Side-chain edits in a minibinder against a Pseudomonas UPF0125 protein

The target is the Pseudomonas UPF0125 protein VP02_09020.

Target sequence: MIEIEVVYAAVDRQVLRACVVQEGTSVRAALVASGIADAFPELDLATCPVGIFGKQVADPERQVVQAADRLEIYRPLLADPKEIRRLRAAKAAQARQLEQ

Starting minibinder: SKEEEAALQAVVEQVLNFLKNAKKSPRIMIAVKGQMAYTLKELAGLIELAKELGISPEGLKEAYEELKETYEEAEEAEKEAAAQ

The predicted pose of the binder on its target:
């Protein structure tokens, strides 16, 4: 069993929660086991961006936590850059059609 | 468009509110330093997007510089905490 920390900077408060997990637990599984989503219904622990000591984890489903890791749930900006880019891509696709 | 401009202005307000809360203490700044780095990357992308859309990136750039300065303060606070 190893001890880790989970931190989330919500809109109006920061929460730091310690939890104990088995060795070999993935980053994503450790987030679920921490219980942090109980306090924050807006969190989707299956898809939220996560990092360790300031560095985003590329594959949190596979990366295993280490003792004393601080898992950081990142909060994306509300004006979702992906949504803005998706609207732009749709306009570019429409423009290409009109050129035919 | 006005929707795109409003969305980008809301981003600036989110960053300023985050900074207000992060600056309440060195302990908070250290704890959320990773969030700052994540948000800096998002802001850099949004600044480029604003330019592509023909929207002034000025507010986003100002938020970026404030956040970067606060991130550097968090790094200094972390060094001081480690030295004690």
């Amino acid at each position: 069993m190893i001890e880790i920390e989970v931190v989330y900077a919500a809109v109006d408060r920061q929460v730091l929660r310690a939890c104990v997990v088995q060795e070999g637990t993935s980053v994503r599984a450790a987030l679920v086991a921490s219980g942090i989503a109980d306090a924050f219904p807006e969190l989707d622990l299956a898809t939220c961006p996560v990092g360790i000591f300031g560095k985003q984890v590329a594959d949190p489903e596979r990366q295993v936590v280490q003792a004393a890791d601080r898992l950081e749930i990142y909060r994306p900006l509300l004006a979702d850059p992906k949504e803005i880019r998706r609207l732009r891509a749709a306009k570019a696709a429409q423009a290409r059609q009109l050129e035919q | 468009s006005k929707e795109e401009e409003a969305a980008l202005q809301a981003v600036v307000e989110q960053v300023l509110n985050f900074l207000k809360n992060a600056k309440k203490s060195p302990r908070i700044m250290i704890a959320v330093k990773g969030q700052m780095a994540y948000t800096l990357k998002e802001l850099a992308g949004l600044i480029e997007l604003a330019k592509e859309l023909g929207i002034s990136p000025e507010g986003l750039k100002e938020a970026y510089e404030e956040l970067k300065e606060t991130y550097e303060e968090a790094e200094e606070a972390e060094k001081e905490a480690a030295a004690q």

Nothing here is measured experimentally: the structures and the effects on binding are all computed predictions.

What do Y38Q and E42F, both in the binder's second helix, do to the starting design?

Prediction: The modelled interaction gets weaker, so the start remains the template, the best design so far and the basis of the next mutant. Binder Y38 lies against target P49, Q56, Y74 and P76, while glutamine only grazes Q56 and Y74. Phenylalanine at 42 gives up the contacts with target P76 and L77, including the hydrogen bond to the L77 backbone. Either loss could be responsible.

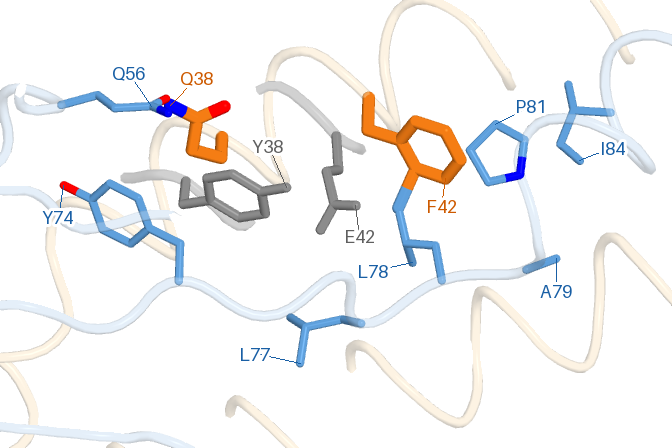
Y38Q and E42F near target Q56, Y74, L77 and I84, with old side chains in gray, new ones in orange and target residues in blue. Dashes in these pictures mark polar contacts in a single prediction; the text counts only contacts that most of the models share.

How does G34V, in the second helix, fare?

Prediction: Predicted affinity falls. Binder G34 sits just within reach of target G54, E72 and Y74, and with valine there the binder cannot be placed reliably. Glycine may allow a close approach that a branched side chain obstructs.

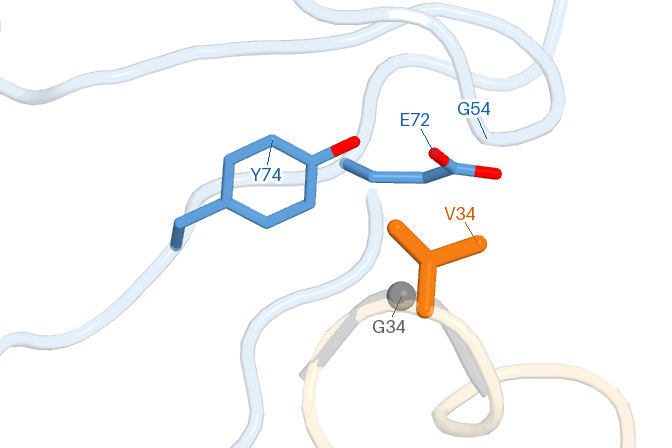
G34V beside target G54, E72 and Y74.

What happens with G34K and E42I, about two turns apart on that helix?

Prediction: This mutant has a weaker modelled interaction than the template. It has no trustworthy bound arrangement, so its contacts cannot be read. Lysine might crowd target Y74 and its surroundings, and isoleucine's side chain has no polar group to offer the target's L77 backbone.

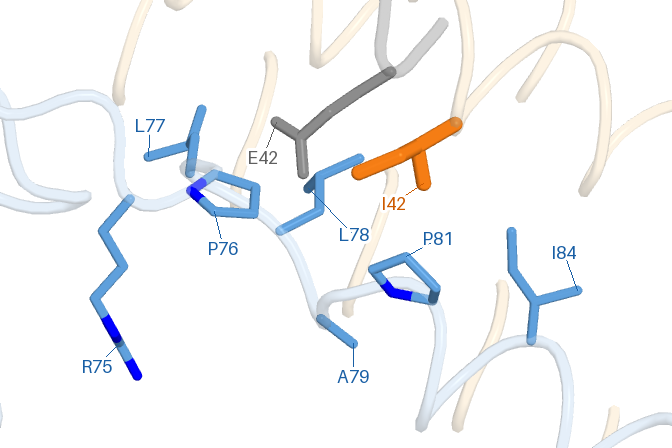
E42I with target P76, L77, L78 and their neighbors.

What about tryptophans in the second helix, I30W and Q35W?

Prediction: The pair lowers predicted affinity. Binder position 30 only brushes target R70 before and after. At 35, tryptophan keeps target Y74 and reaches A9, but loses both the packing against R75 and the hydrogen bond to its backbone. That is a plausible cost, although contacts also change along the binder's first helix.

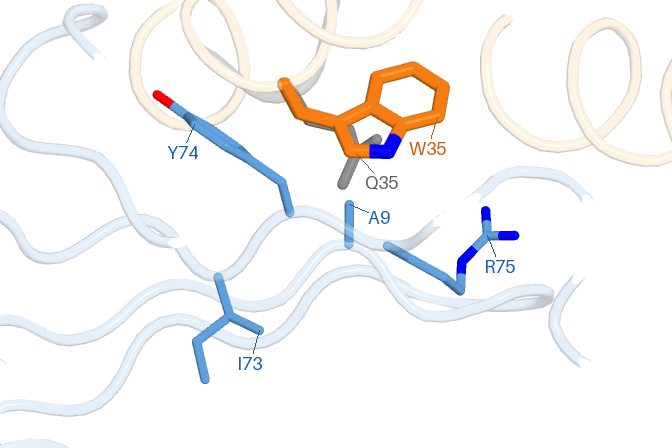
Q35W among target A9, I73, Y74 and R75.

How does Q35Y alone compare with the template?

Prediction: Predicted affinity is about the same, and the edit is not kept. Like glutamine, tyrosine rests on target Y74 and R75 and bonds to the R75 backbone. It also touches target A9, while binder Y38 slips off target P49. An aromatic ring seems acceptable at 35 when those original contacts survive.

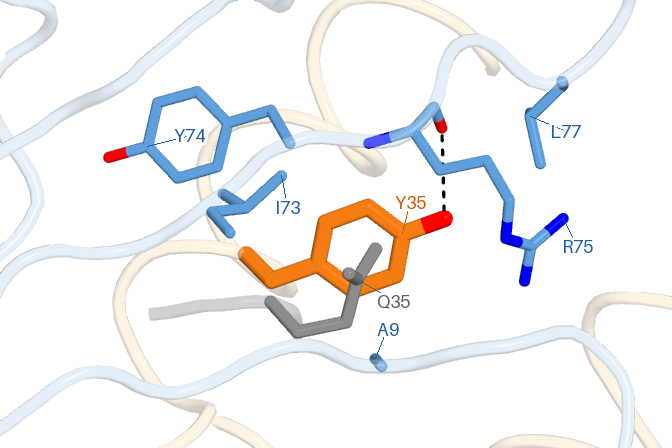
Q35Y with target A9, Y74, R75 and L77.

And Q35E at the same position?

Prediction: The modelled interaction weakens. Glutamate retains target Y74 and the hydrogen bond to the R75 backbone, but no longer packs against R75. The bond alone therefore appears insufficient, and placing a charge in the interface may carry its own cost.

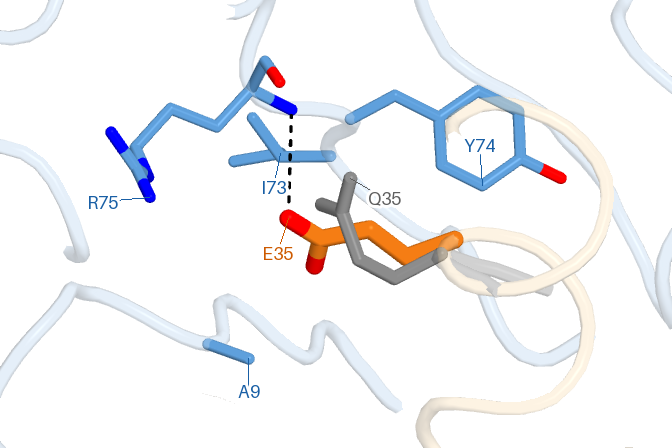
Q35E next to target A9, I73, Y74 and R75.

What follows from Q14I in the binder's first helix together with L46V in the second?

Prediction: Little changes in predicted affinity, and the template stays. Binder Q14 packs against target L77 and L78 and bonds to the L78 backbone, whereas isoleucine merely skims R75 and L77. Valine drops the light contacts of binder L46. Gains elsewhere, including binder V11 against target L78, may compensate.

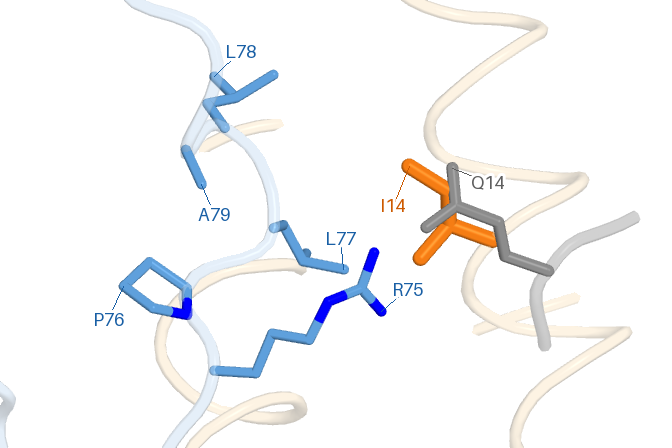
Q14I alongside the target loop from R75 to A79.

Where do the second-helix edits E42I and L49D lead?

Prediction: They lead to a weaker modelled interaction. Isoleucine at 42 still touches target L77 but loses P76 and the backbone hydrogen bond. Aspartate at 49, short and charged, abandons leucine's hydrophobic contact with target I84. Both are reasonable suspects, and this mutant does not separate them.

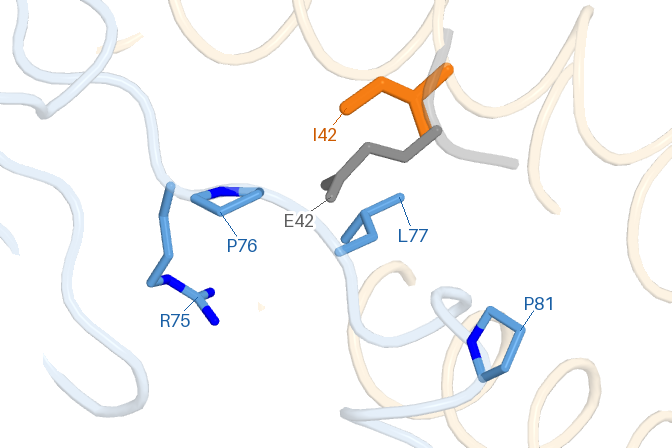
E42I near target R75, P76, L77 and P81.

What is the effect of Y38L with G45W, also on the second helix?

Prediction: The modelled interaction holds roughly steady, and neither edit is carried forward. Of the target residues beneath binder Y38, leucine keeps only Y74. Tryptophan at 45 lightly reaches target L78 and K91, where glycine had no lasting contact. Hydrophobic cover for target Y74 may be the main job of position 38, though the tryptophan could be masking a loss.

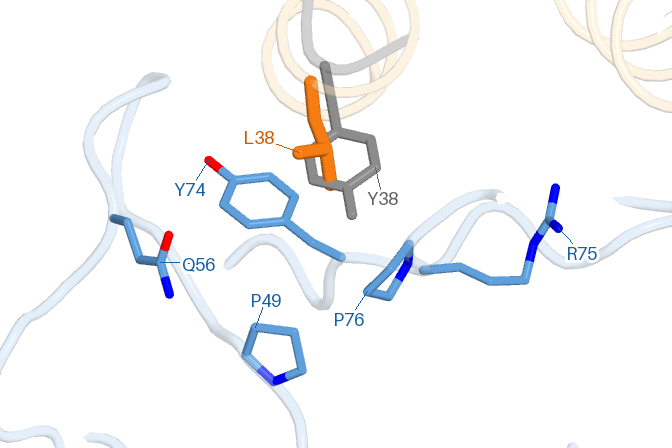
Y38L with target P49, Q56, Y74 and P76.

How does the template respond to G34D and E52Q, far apart along the second helix?

Prediction: Its predicted affinity drops. The mutant cannot be positioned on the target with any certainty. Neutral glutamine could not keep the salt bridge between binder E52 and target R88, but position 34 is also suspect. Mutants carrying valine, lysine or aspartate there all lack a reliable placement, which suggests a shortage of room whatever the charge.

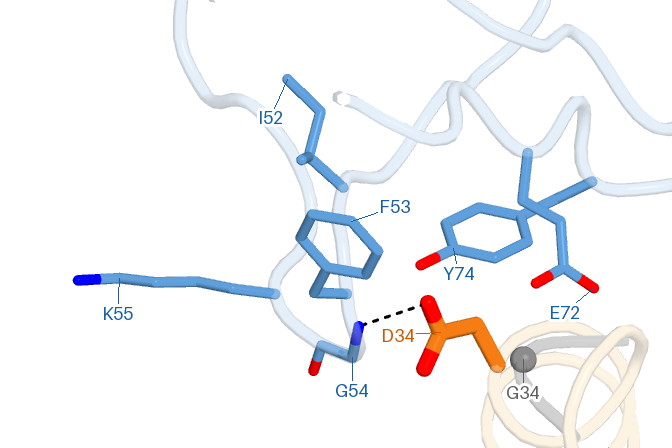
G34D near target F53, G54, K55, E72 and Y74.

What if two glutamates become glutamines, E3Q in the N-terminal loop and E42Q in the second helix?

Prediction: Predicted affinity rises, and this mutant becomes the template. Binder position 3 has no stable target contact in either form. Binder Q42 keeps the contacts with target P76 and L77 and the bond to the L77 backbone, while binder Q14 adds a bond to the target's P76 backbone and binder L49 reaches target P81. An amide can both donate and accept hydrogen bonds and is cheaper to bury than a carboxylate, which may suit this target loop, but the gain belongs to the pair.

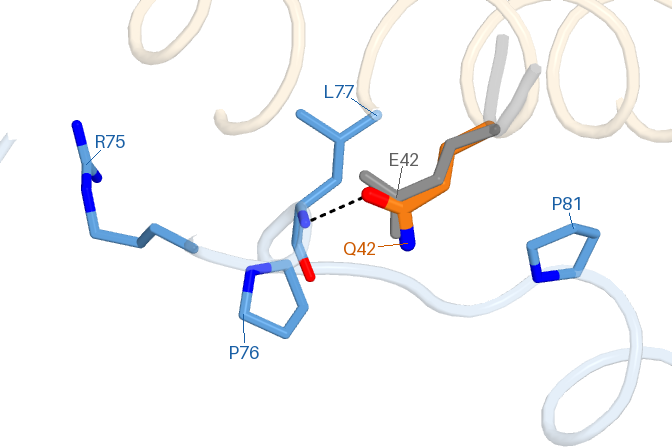
E42Q against target R75, P76, L77 and P81.

What does A31L, early in the second helix, do?

Prediction: The modelled interaction gets stronger, and A31L joins the template. Alanine hardly reaches target V7 and R70, whereas leucine settles against V7, Q14 and L16 on the target's strands. The longer hydrophobic side chain probably fills space that alanine leaves open. Elsewhere, binder N17 and N21 lose their hydrogen bonds to the backbone of target V11, and N21 bonds to target Q14 instead.

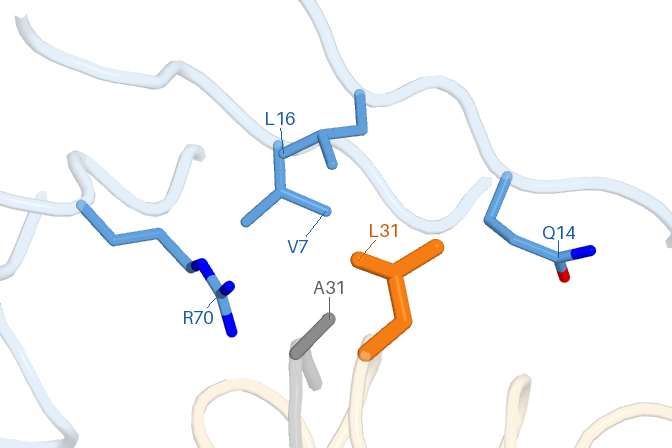
A31L with target V7, Q14, L16 and R70.

What comes of pairing Q14A in the binder's first helix with I28Y in its second?

Prediction: Predicted affinity falls sharply. Binder Q14 bonds to the backbone of target P76 and L78 and lies against L77 and L78, and alanine keeps none of this. Tyrosine at 28 touches target Q14, as isoleucine does. The binder also shifts on the target, and binder E4 loses its salt bridge to target R88. Releasing the loop is a likely contributor, but the earlier mutant with Q14I held level without the backbone bond, so the bulkier tyrosine may share the blame.

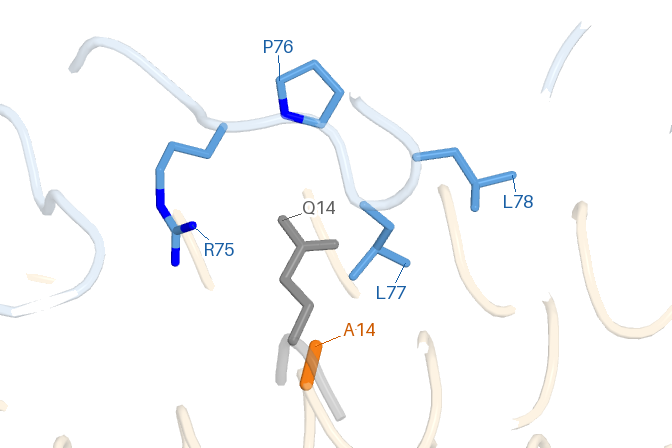
Q14A beside target R75, P76, L77 and L78.

How do L31A and Q42Y, both in the second helix, turn out?

Prediction: The result is a weaker modelled interaction. Returning to alanine at 31 gives up leucine's packing against target V7, Q14 and L16. Tyrosine at 42 holds on to target L77 but loses P76 and the backbone hydrogen bond. Undoing A31L could account for the decline by itself, so the tyrosine's share is unknown.

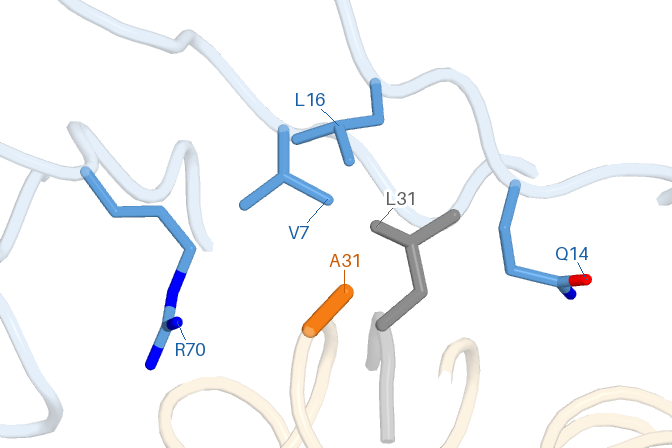
L31A facing target V7, Q14, L16 and R70.

What about Q3D and E4P, where the N-terminal loop meets the first helix?

Prediction: Together they raise predicted affinity, and both enter the template. Binder Q3 only grazes target L87, while aspartate forms a salt bridge with target K91. Proline at 4 gives up glutamate's salt bridge to target R88 but nestles against L87, R88 and K91. Binder E5 also pairs with target K91, although binder L31 loses target V7 and Q14. Aspartate often caps a helix and proline fits well in its first turn, so the pair may steady this end of the binder as well as adding contacts.

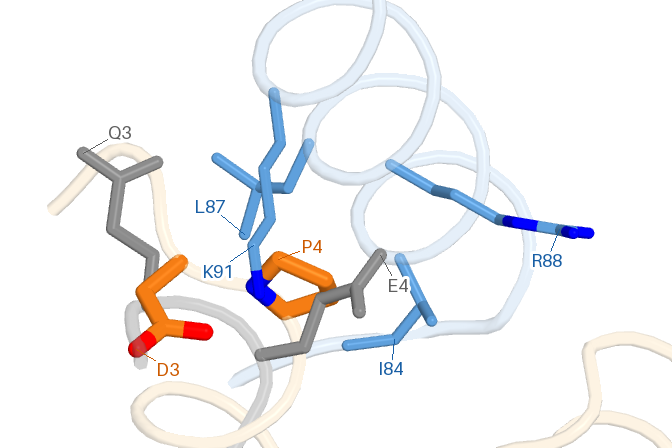
Q3D and E4P near target I84, L87, R88 and K91.

What happens when L31E puts a charge into the second helix?

Prediction: The modelled interaction is essentially unchanged, and the template keeps leucine. In this template binder L31 rests only against target L16. Glutamate preserves that contact and adds a hydrogen bond to target Q14. Reaching the target's strands may matter more here than being strictly hydrophobic.

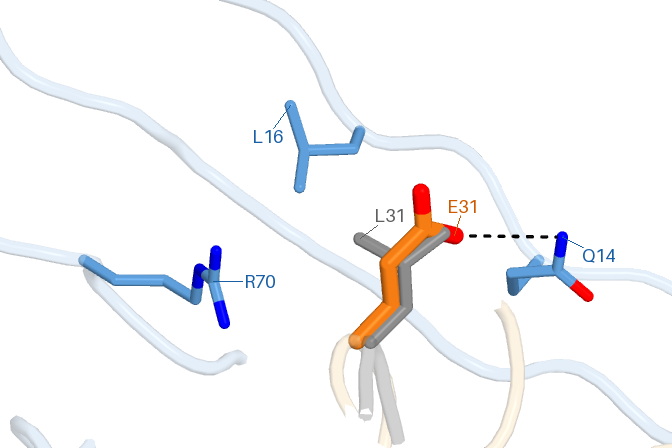
L31E with target Q14, L16 and R70.

How does E5W, near the beginning of the first helix, compare?

Prediction: Predicted affinity stays about level, and the edit is left behind. The salt bridge from binder E5 to target K91 disappears, and tryptophan finds no lasting partner. That bridge seems dispensable, perhaps because binder D3 already pairs with the same lysine.

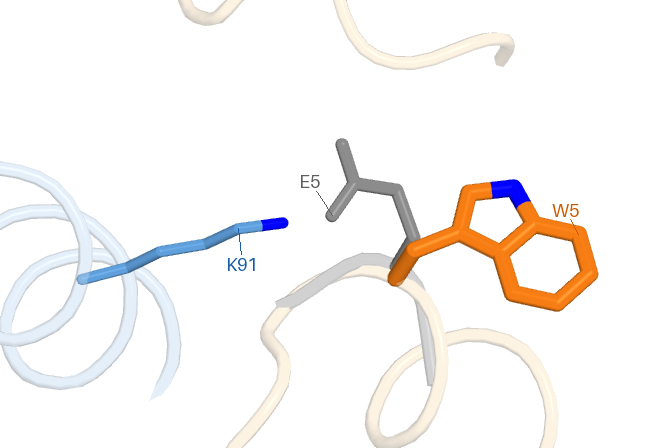
E5W and target K91.

What do A10V in the first helix and E52W in the second bring?

Prediction: They weaken the modelled interaction, so the template stands. Valine loses alanine's faint contact with target L78. Tryptophan removes the salt bridge between binder E52 and target R85 and makes no stable contact in return. The lost charge pair looks the likelier cause, but neither edit is tested alone.

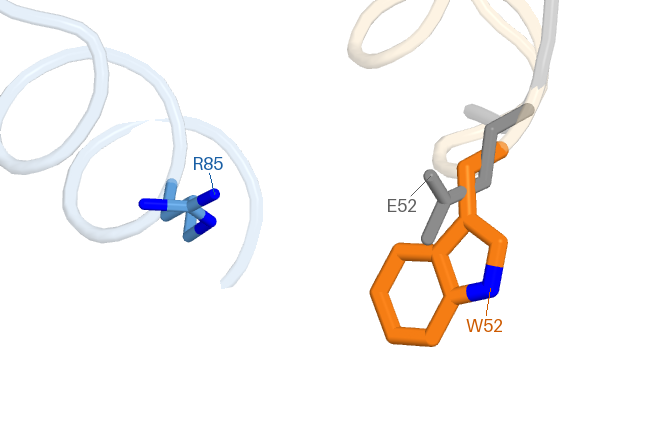
E52W and target R85.

The best design overall carries E3D, E4P, A31L and E42Q relative to the start, and its predicted affinity is far higher, with a confidently modelled interface.

Final minibinder: SKDPEAALQAVVEQVLNFLKNAKKSPRIMILVKGQMAYTLKQLAGLIELAKELGISPEGLKEAYEELKETYEEAEEAEKEAAAQ

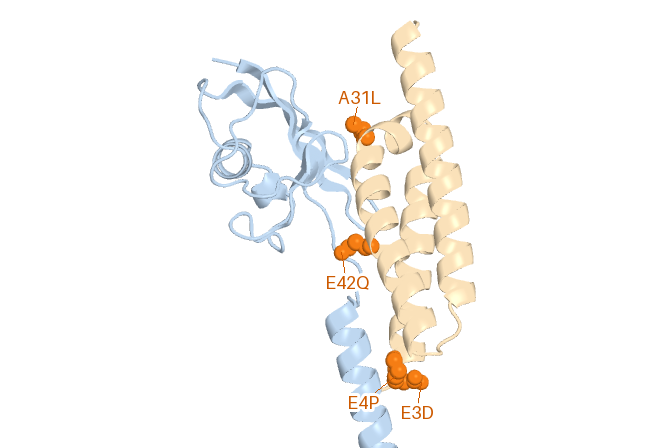
The whole final complex, with the target in pale blue, the binder in pale orange and the side chains that differ from the start as orange spheres.

The predictions favor a binder that holds the target's loop from Y74 to A79 with both backbone hydrogen bonds and close packing. Glutamine suits binder positions 14, 35 and 42, with tyrosine an even trade at 35, while hydrophobic binder V11 and L43 meet target L77. Binder position 38 appears to need enough nonpolar bulk to cover target Y74, and position 34 does best as glycine.

Beyond that loop, the predictions favor a side chain at binder position 31 long enough to reach target L16, next to hydrophobic binder I28 and V32. Along the target's C-terminal helix, they favor the binder's D3 and P4 pair near target K91, leucine at 49 against target I84, and glutamate at 52 within reach of a target arginine. The clearest things to avoid are added bulk at 34, glutamate at 35 and alanine at 31. Hydrophobic or aromatic residues at 42, glutamine at 38, tryptophan at 35, aspartate at 49, loss of the charge at 52 and especially Q14A with I28Y also look unfavorable, though that evidence comes only from paired edits.